# Side-chain swaps in a nanobody against a fibronectin type-III domain

The binder covers a patch of β-strands and neighboring loops, where aromatic rings and prolines lie among polar side chains. This surface belongs to a fibronectin type-III domain-containing protein from Cyclorrhapha, and the binder is a 121-residue nanobody. Every structure and binding effect described here is computed, not measured.

Target: VPSQPSNFRATDIGETAVTLQWSRPTHSSENIVHYELYWNDTYANQDHHKRISNTESYTLDGLYPDTLYYIWLAARSQRGEGATTPPIPVRTKQYGKHF

Starting nanobody: QVQLQESGGGLVQPGGSLRLSCAASGRNINIPISSWFRQAPGKEREFVATASKDGEYTFYADSVQGRFTVSRDNAKNTVYLQMNSLKPEDTAVYYCAILVRLSRSIYKLYWGQGTQVTVSS

Structure prediction before any mutation:
Amino acid sequence: VPSQPSNFRATDIGETAVTLQWSRPTHSSENIVHYELYWNDTYANQDHHKRISNTESYTLDGLYPDTLYYIWLAARSQRGEGATTPPIPVRTKQYGKHF
Amino acid sequence: QVQLQESGGGLVQPGGSLRLSCAASGRNINIPISSWFRQAPGKEREFVATASKDGEYTFYADSVQGRFTVSRDNAKNTVYLQMNSLKPEDTAVYYCAILVRLSRSIYKLYWGQGTQVTVSS
């Protein structure tokens, strides 16, 4: 299974969406098929998951404003899901803070 | 499986200080992120502070910036919230929330029972 994706971070934080970026695993001898994105919604205390295509950027939308989320990512090969990144905390912006 | 024990709350005068503790019990606990929230009577729970284990991510609500500081003692599986220059507006039940790694790809958020902080003369 793959090692964790590299340099996983939030690069644009909006009110209801967060753009995430990363690099493929550094010691990957396996072909990456998908990525598995996970987040915890601290407002509702709910865990969420989405399978995303083989890319190095993704915009997670449908989020609540002014809300703390924990987000983590794993690569998936034909052998299965690899190790996750450490989770990162991301707090969406308050409604109306576009200035 | 994981239980949190919050302590350190109480009654304090405006301008005073308190240090909240949140101790996690359990075997081989891995806590990559801890956070603090508070809820005043009649209000929704609000974010106070968060910190990652290695300190890479540390940020605070605007209302507490410069007055509150998060820290941790990994040997004791304990996270702290140092609250200085307390104001009546800080009166609330304070909750710690810790994200625990249960397996390779599974994390779970645990909440403490809350500790009351009252700031009044």

Residues are numbered sequentially along each chain, not by an antibody scheme. All swaps are in the nanobody, and each mutant is compared with the template, the best design up to that point.

Mutant 1. R104K+Y107F alters CDR3. R104 lies against target G82 and A83, with a backbone hydrogen bond to T84; Y107 rests on target W72 and P87 and also bonds to T84. The mutant's affinity is estimated to exceed the template's, and both swaps are kept. K104 bonds to the backbone of target E81, F107 retains the ring packing, and binder R101 now bonds to T84, perhaps making the lost hydroxyl dispensable.

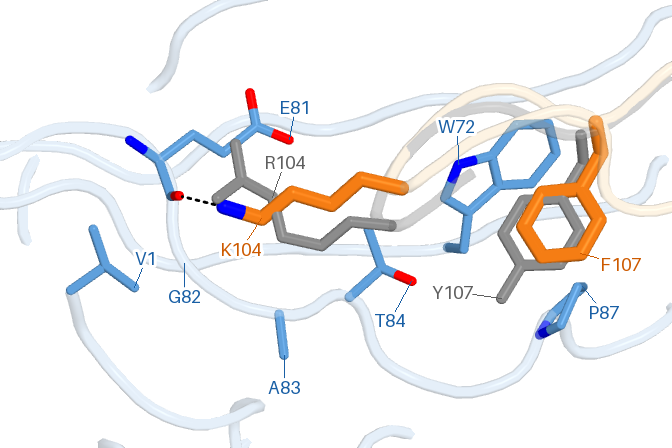
R104K+Y107F near target W72, E81, T84 and P87, with old side chains gray, new ones orange and target residues blue. Dashes in these pictures mark polar contacts in a single prediction; the text counts only contacts that most of the models share.

Mutant 2. S52T+L99F replaces a CDR2 serine with no steady contact and a CDR3 leucine touching target Y70 and P87. The predicted advantage goes to the mutant, which becomes the template. T52 reaches target P89, while F99 adds target N40 and W72 to the leucine's partners. Either gain in packing could be responsible.

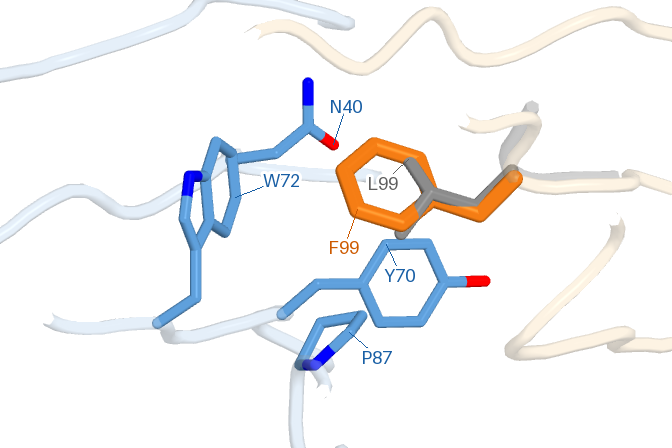
L99F beside target N40, Y70, W72 and P87.

Mutant 3. In I33T+Y57E, the CDR1 isoleucine spans target Y70, P87, I88 and P89, and the CDR2 tyrosine covers I88 and P89. This mutant is predicted to bind far worse and is dropped. T33 holds only target P87, adding a bond to its backbone, and E57 has no steady partner. Polar groups probably compensate poorly for lost hydrophobic cover.

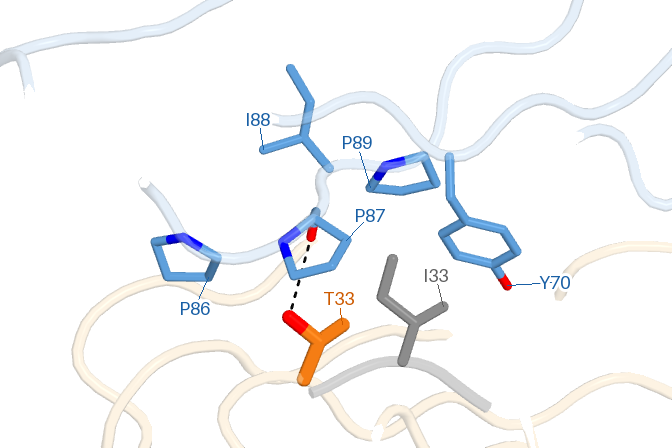
I33T beside target Y70, P87, I88 and P89.

Mutant 4. S35W+Y57M removes the CDR1 serine's hydrogen bond to target Y70 and the ring lying on target I88 and P89. The modelled complex weakens greatly, so the template stands. No reliable binding arrangement emerges. Tryptophan may be too bulky for the serine's place, though the missing tyrosine could also matter.

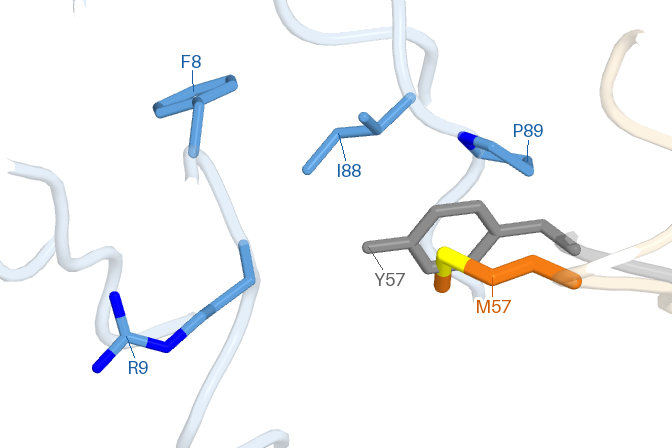
Y57M near target R9, I88 and P89.

Mutant 5. F99L+L109F exchanges two CDR3 side chains: F99 touches target N40, Y70, W72 and P87, and L109 touches target T42, N45 and Y70. The mutant behaves as a severely compromised binder in the prediction and is discarded. L99 loses N40 and W72, F109 loses N45, and binder F59 leaves target L68 and R91. The relocated ring may shift how the nanobody sits.

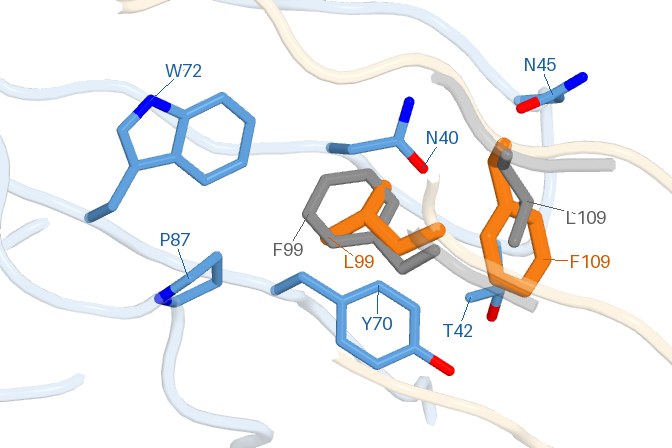
F99L+L109F among target N40, T42, N45, Y70 and W72.

Mutant 6. N30D+K104R changes a CDR1 residue with no steady contact and the lysine that meets target E81 and G82. Estimated affinity is close to that of the template, which is retained. D30 also finds no partner. R104 keeps the bond to E81's backbone and gains one to target T84 as binder R101 loses its own, apparently an even trade.

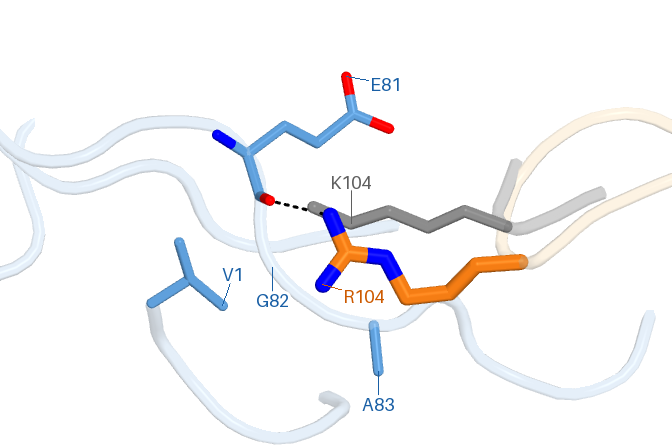
K104R near target E81, G82 and A83.

Mutant 7. P32W+I33F alters neighboring CDR1 residues, both touching target P87, with I33 extending to Y70, I88 and P89. The computed advantage lies heavily with the template, which stays. The mutant cannot be placed with confidence. Two large rings may crowd the target's prolines, and losing P32 could reshape the binder's loop.

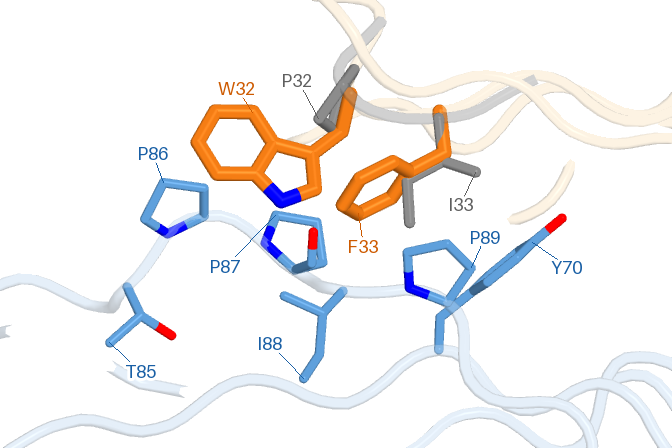
P32W+I33F laid onto the template's pose, near target Y70, P87, I88 and P89.

Mutant 8. S35F+T50W replaces the serine bonded to target Y70 and a CDR2 threonine against target L68 and P89. The prediction is much poorer binding, and neither swap is kept. The model settles on no trustworthy complex, plausibly because these small residues occupy spaces too shallow for rings.

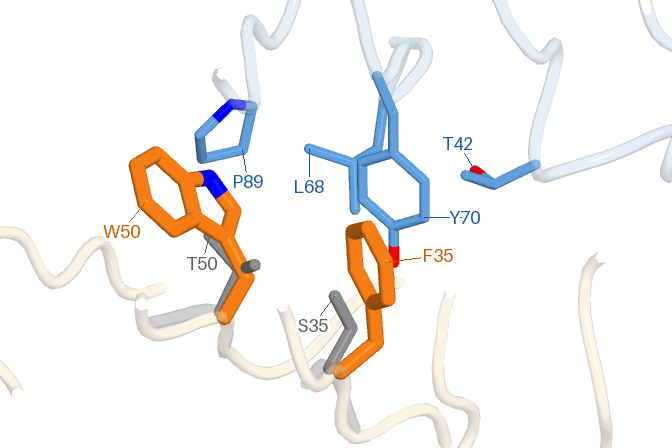
S35F+T50W laid onto the template's pose, near target L68, Y70 and P89.

Mutant 9. F99L+K104R revisits the ring beside target Y70 and W72 and the lysine at target E81 and G82. The complex is predicted to hold about as before, and the template is unchanged. L99 touches only target Y70 and P87, and R104 only A83. Since K104R also appears in the neutral mutant 6, leucine seems adequate at 99. That points to L109F in mutant 5 and suggests that S52T contributes in mutant 2.

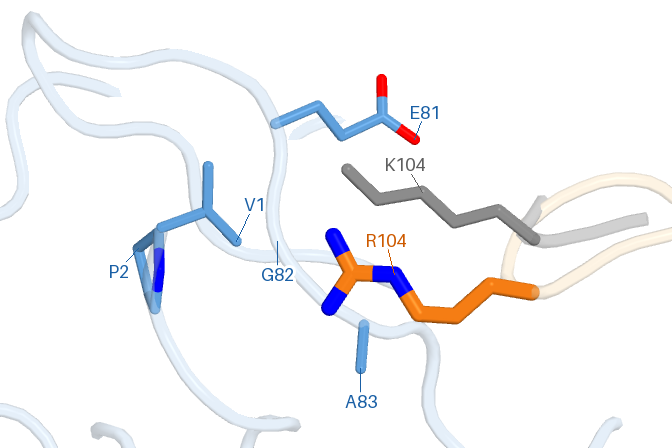
K104R near target E81, G82 and A83.

Mutant 10. F99W+S105N changes that same ring and a CDR3 serine that touches target Y38 and hydrogen-bonds to W72 and E81. The mutant is modelled as a greatly impaired binder and is set aside. W99 loses target N40, N105 touches only A83, and binder P32 leaves target P87. The larger ring may displace the loops around it, although the swaps are not separated.

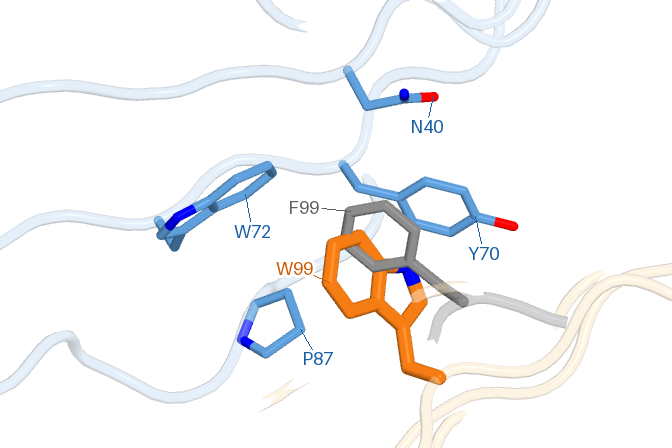
F99W beside target N40, Y70, W72 and P87.

Mutant 11. I33R+F99R replaces two hydrophobic residues that share target Y70 and P87. Affinity is estimated to fall far below that of the template, which remains in place. No dependable pose results, probably because burying two positive charges against this largely nonpolar patch is costly.

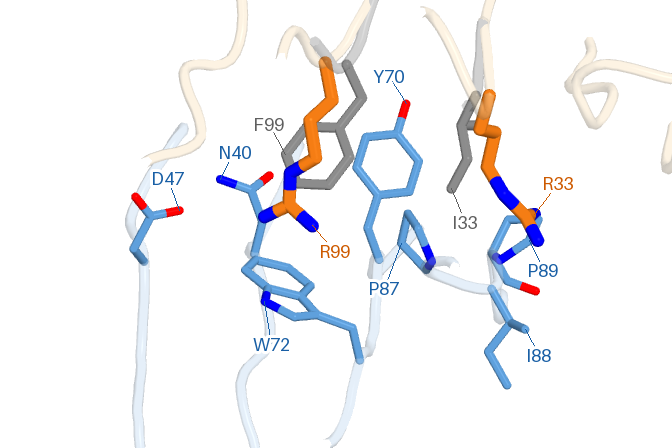
I33R+F99R laid onto the template's pose, near target Y70, W72, P87 and P89.

Mutant 12. I33V+F99W shortens the isoleucine on target Y70 and P87 through P89, and enlarges the ring on target N40, Y70, W72 and P87. The predicted comparison favors the template, so it is kept. V33 loses I88, W99 loses N40, and binder P32 and F59 give up contacts. As in mutant 10, tryptophan may disturb the surrounding fit.

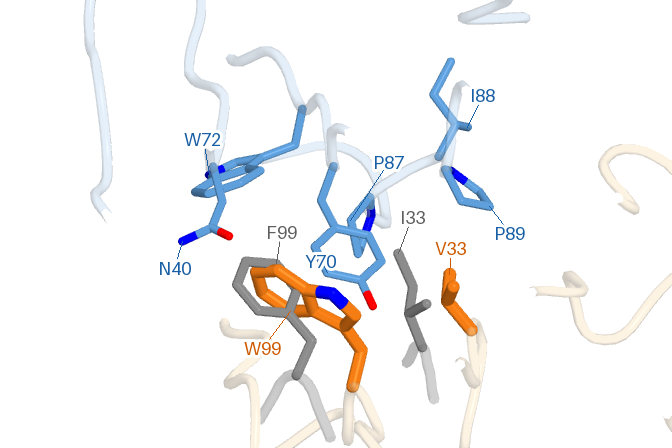
I33V+F99W among target N40, Y70, W72, P87 and I88.

Mutant 13. A97N+S105N changes a CDR3 alanine that only grazes target Y70 and the serine at target Y38, W72 and E81. This mutant is expected to bind better and becomes the template. N97 hydrogen-bonds to Y70, while N105 bonds to target E81 and the G82 backbone and rests on T84. Either amide could supply the gain. N105 is evidently acceptable here, which adds to the suspicion of F99W in mutant 10.

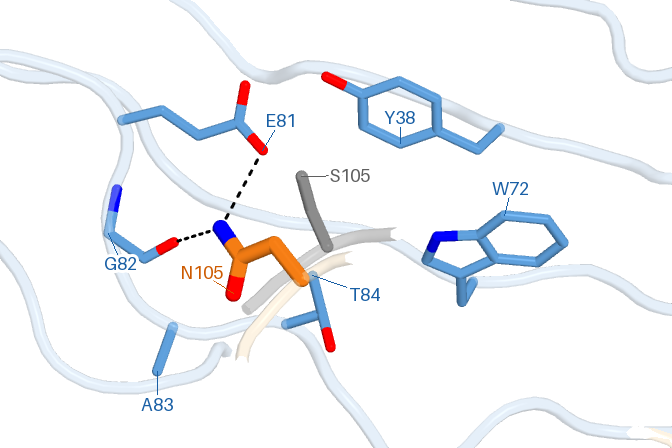
S105N near target Y38, W72, E81, G82 and T84.

Mutant 14. S35N+L109P replaces the serine bonded to target Y70 and the leucine now touching target N40, T42, N45 and Y70. The computed complex weakens sharply, and the template stands. No convincing pose is found. Proline may distort CDR3, and even asparagine may be too large at 35.

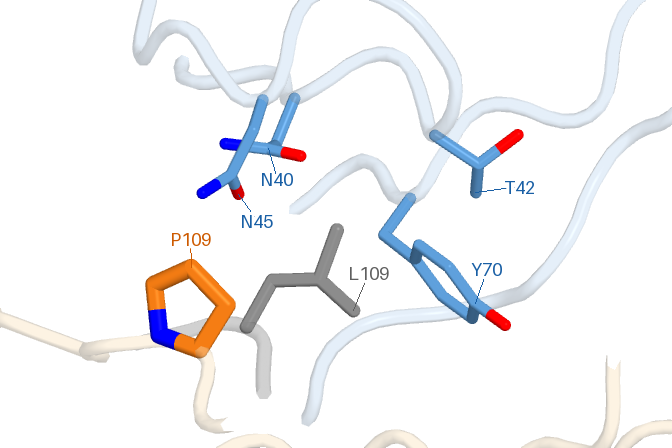
L109P beside target N40, T42, N45 and Y70.

Mutant 15. N97R+K104M removes the amide bonded to target Y70 and the lysine now resting on target A83. The mutant is predicted to be a far weaker binder and is not carried forward. Its placement is uncertain, so no contacts explain the loss. Arginine may not fit beside Y70, or the charge at 104 may matter.

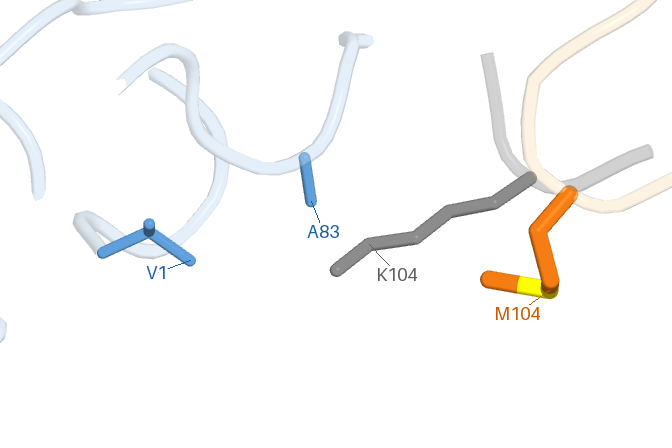
K104M laid onto the template's pose, near target V1 and A83.

Mutant 16. N105S+F107L changes the asparagine at target E81, G82 and T84 and the ring on target W72 and P87. Estimated affinity is far lower than the template's, and both swaps are dropped. S105 only brushes that target loop. L107 keeps both partners, but binder I33, T52 and F59 lose contacts. Because serine serves at 105 in earlier templates, the missing ring probably contributes.

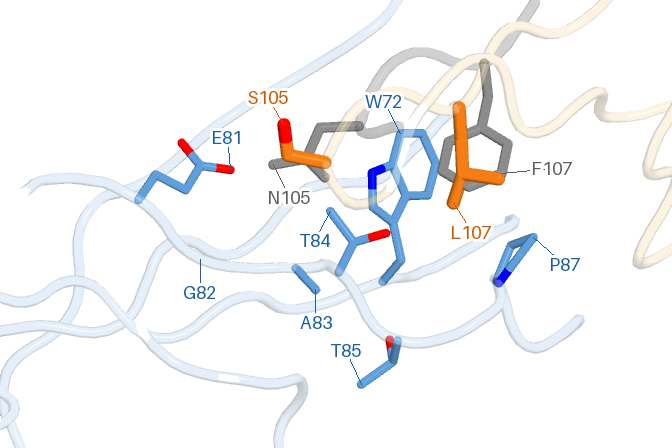
N105S+F107L near target W72, E81, G82, T84 and P87.

The best design overall is mutant 13, carrying S52T+A97N+L99F+R104K+S105N+Y107F. It is predicted to bind far better than the starting nanobody, with a confidently modelled interface.

Final nanobody: QVQLQESGGGLVQPGGSLRLSCAASGRNINIPISSWFRQAPGKEREFVATATKDGEYTFYADSVQGRFTVSRDNAKNTVYLQMNSLKPEDTAVYYCNIFVRLSKNIFKLYWGQGTQVTVSS

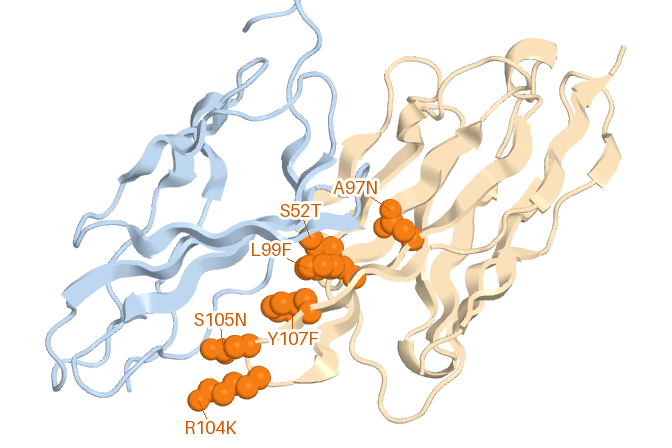
The whole final complex, with the target pale blue, the binder pale orange and side chains that differ from the start as orange spheres.

The predictions favor close-fitting hydrophobic cover over target L68, Y70, W72 and P87 through P89. On the binder, that means proline at 32, isoleucine at 33, threonine at 50 and 52, phenylalanine or leucine at 99, leucine at 109, and aromatic rings at 57 and 107, supported by F37, F47 and F59. They also favor compact hydrogen-bonding partners for target Y70, supplied by binder S35 and N97. At the target loop from E81 to T84, asparagine suits binder position 105, and lysine and arginine appear comparable at 104.

The predictions disfavor added bulk at binder positions 32, 33, 35 and 50, tryptophan at 99, phenylalanine or proline at 109, and charge at 33, 57, 97 or 99. Because every swap is tested with a partner, these single-position preferences remain inferences.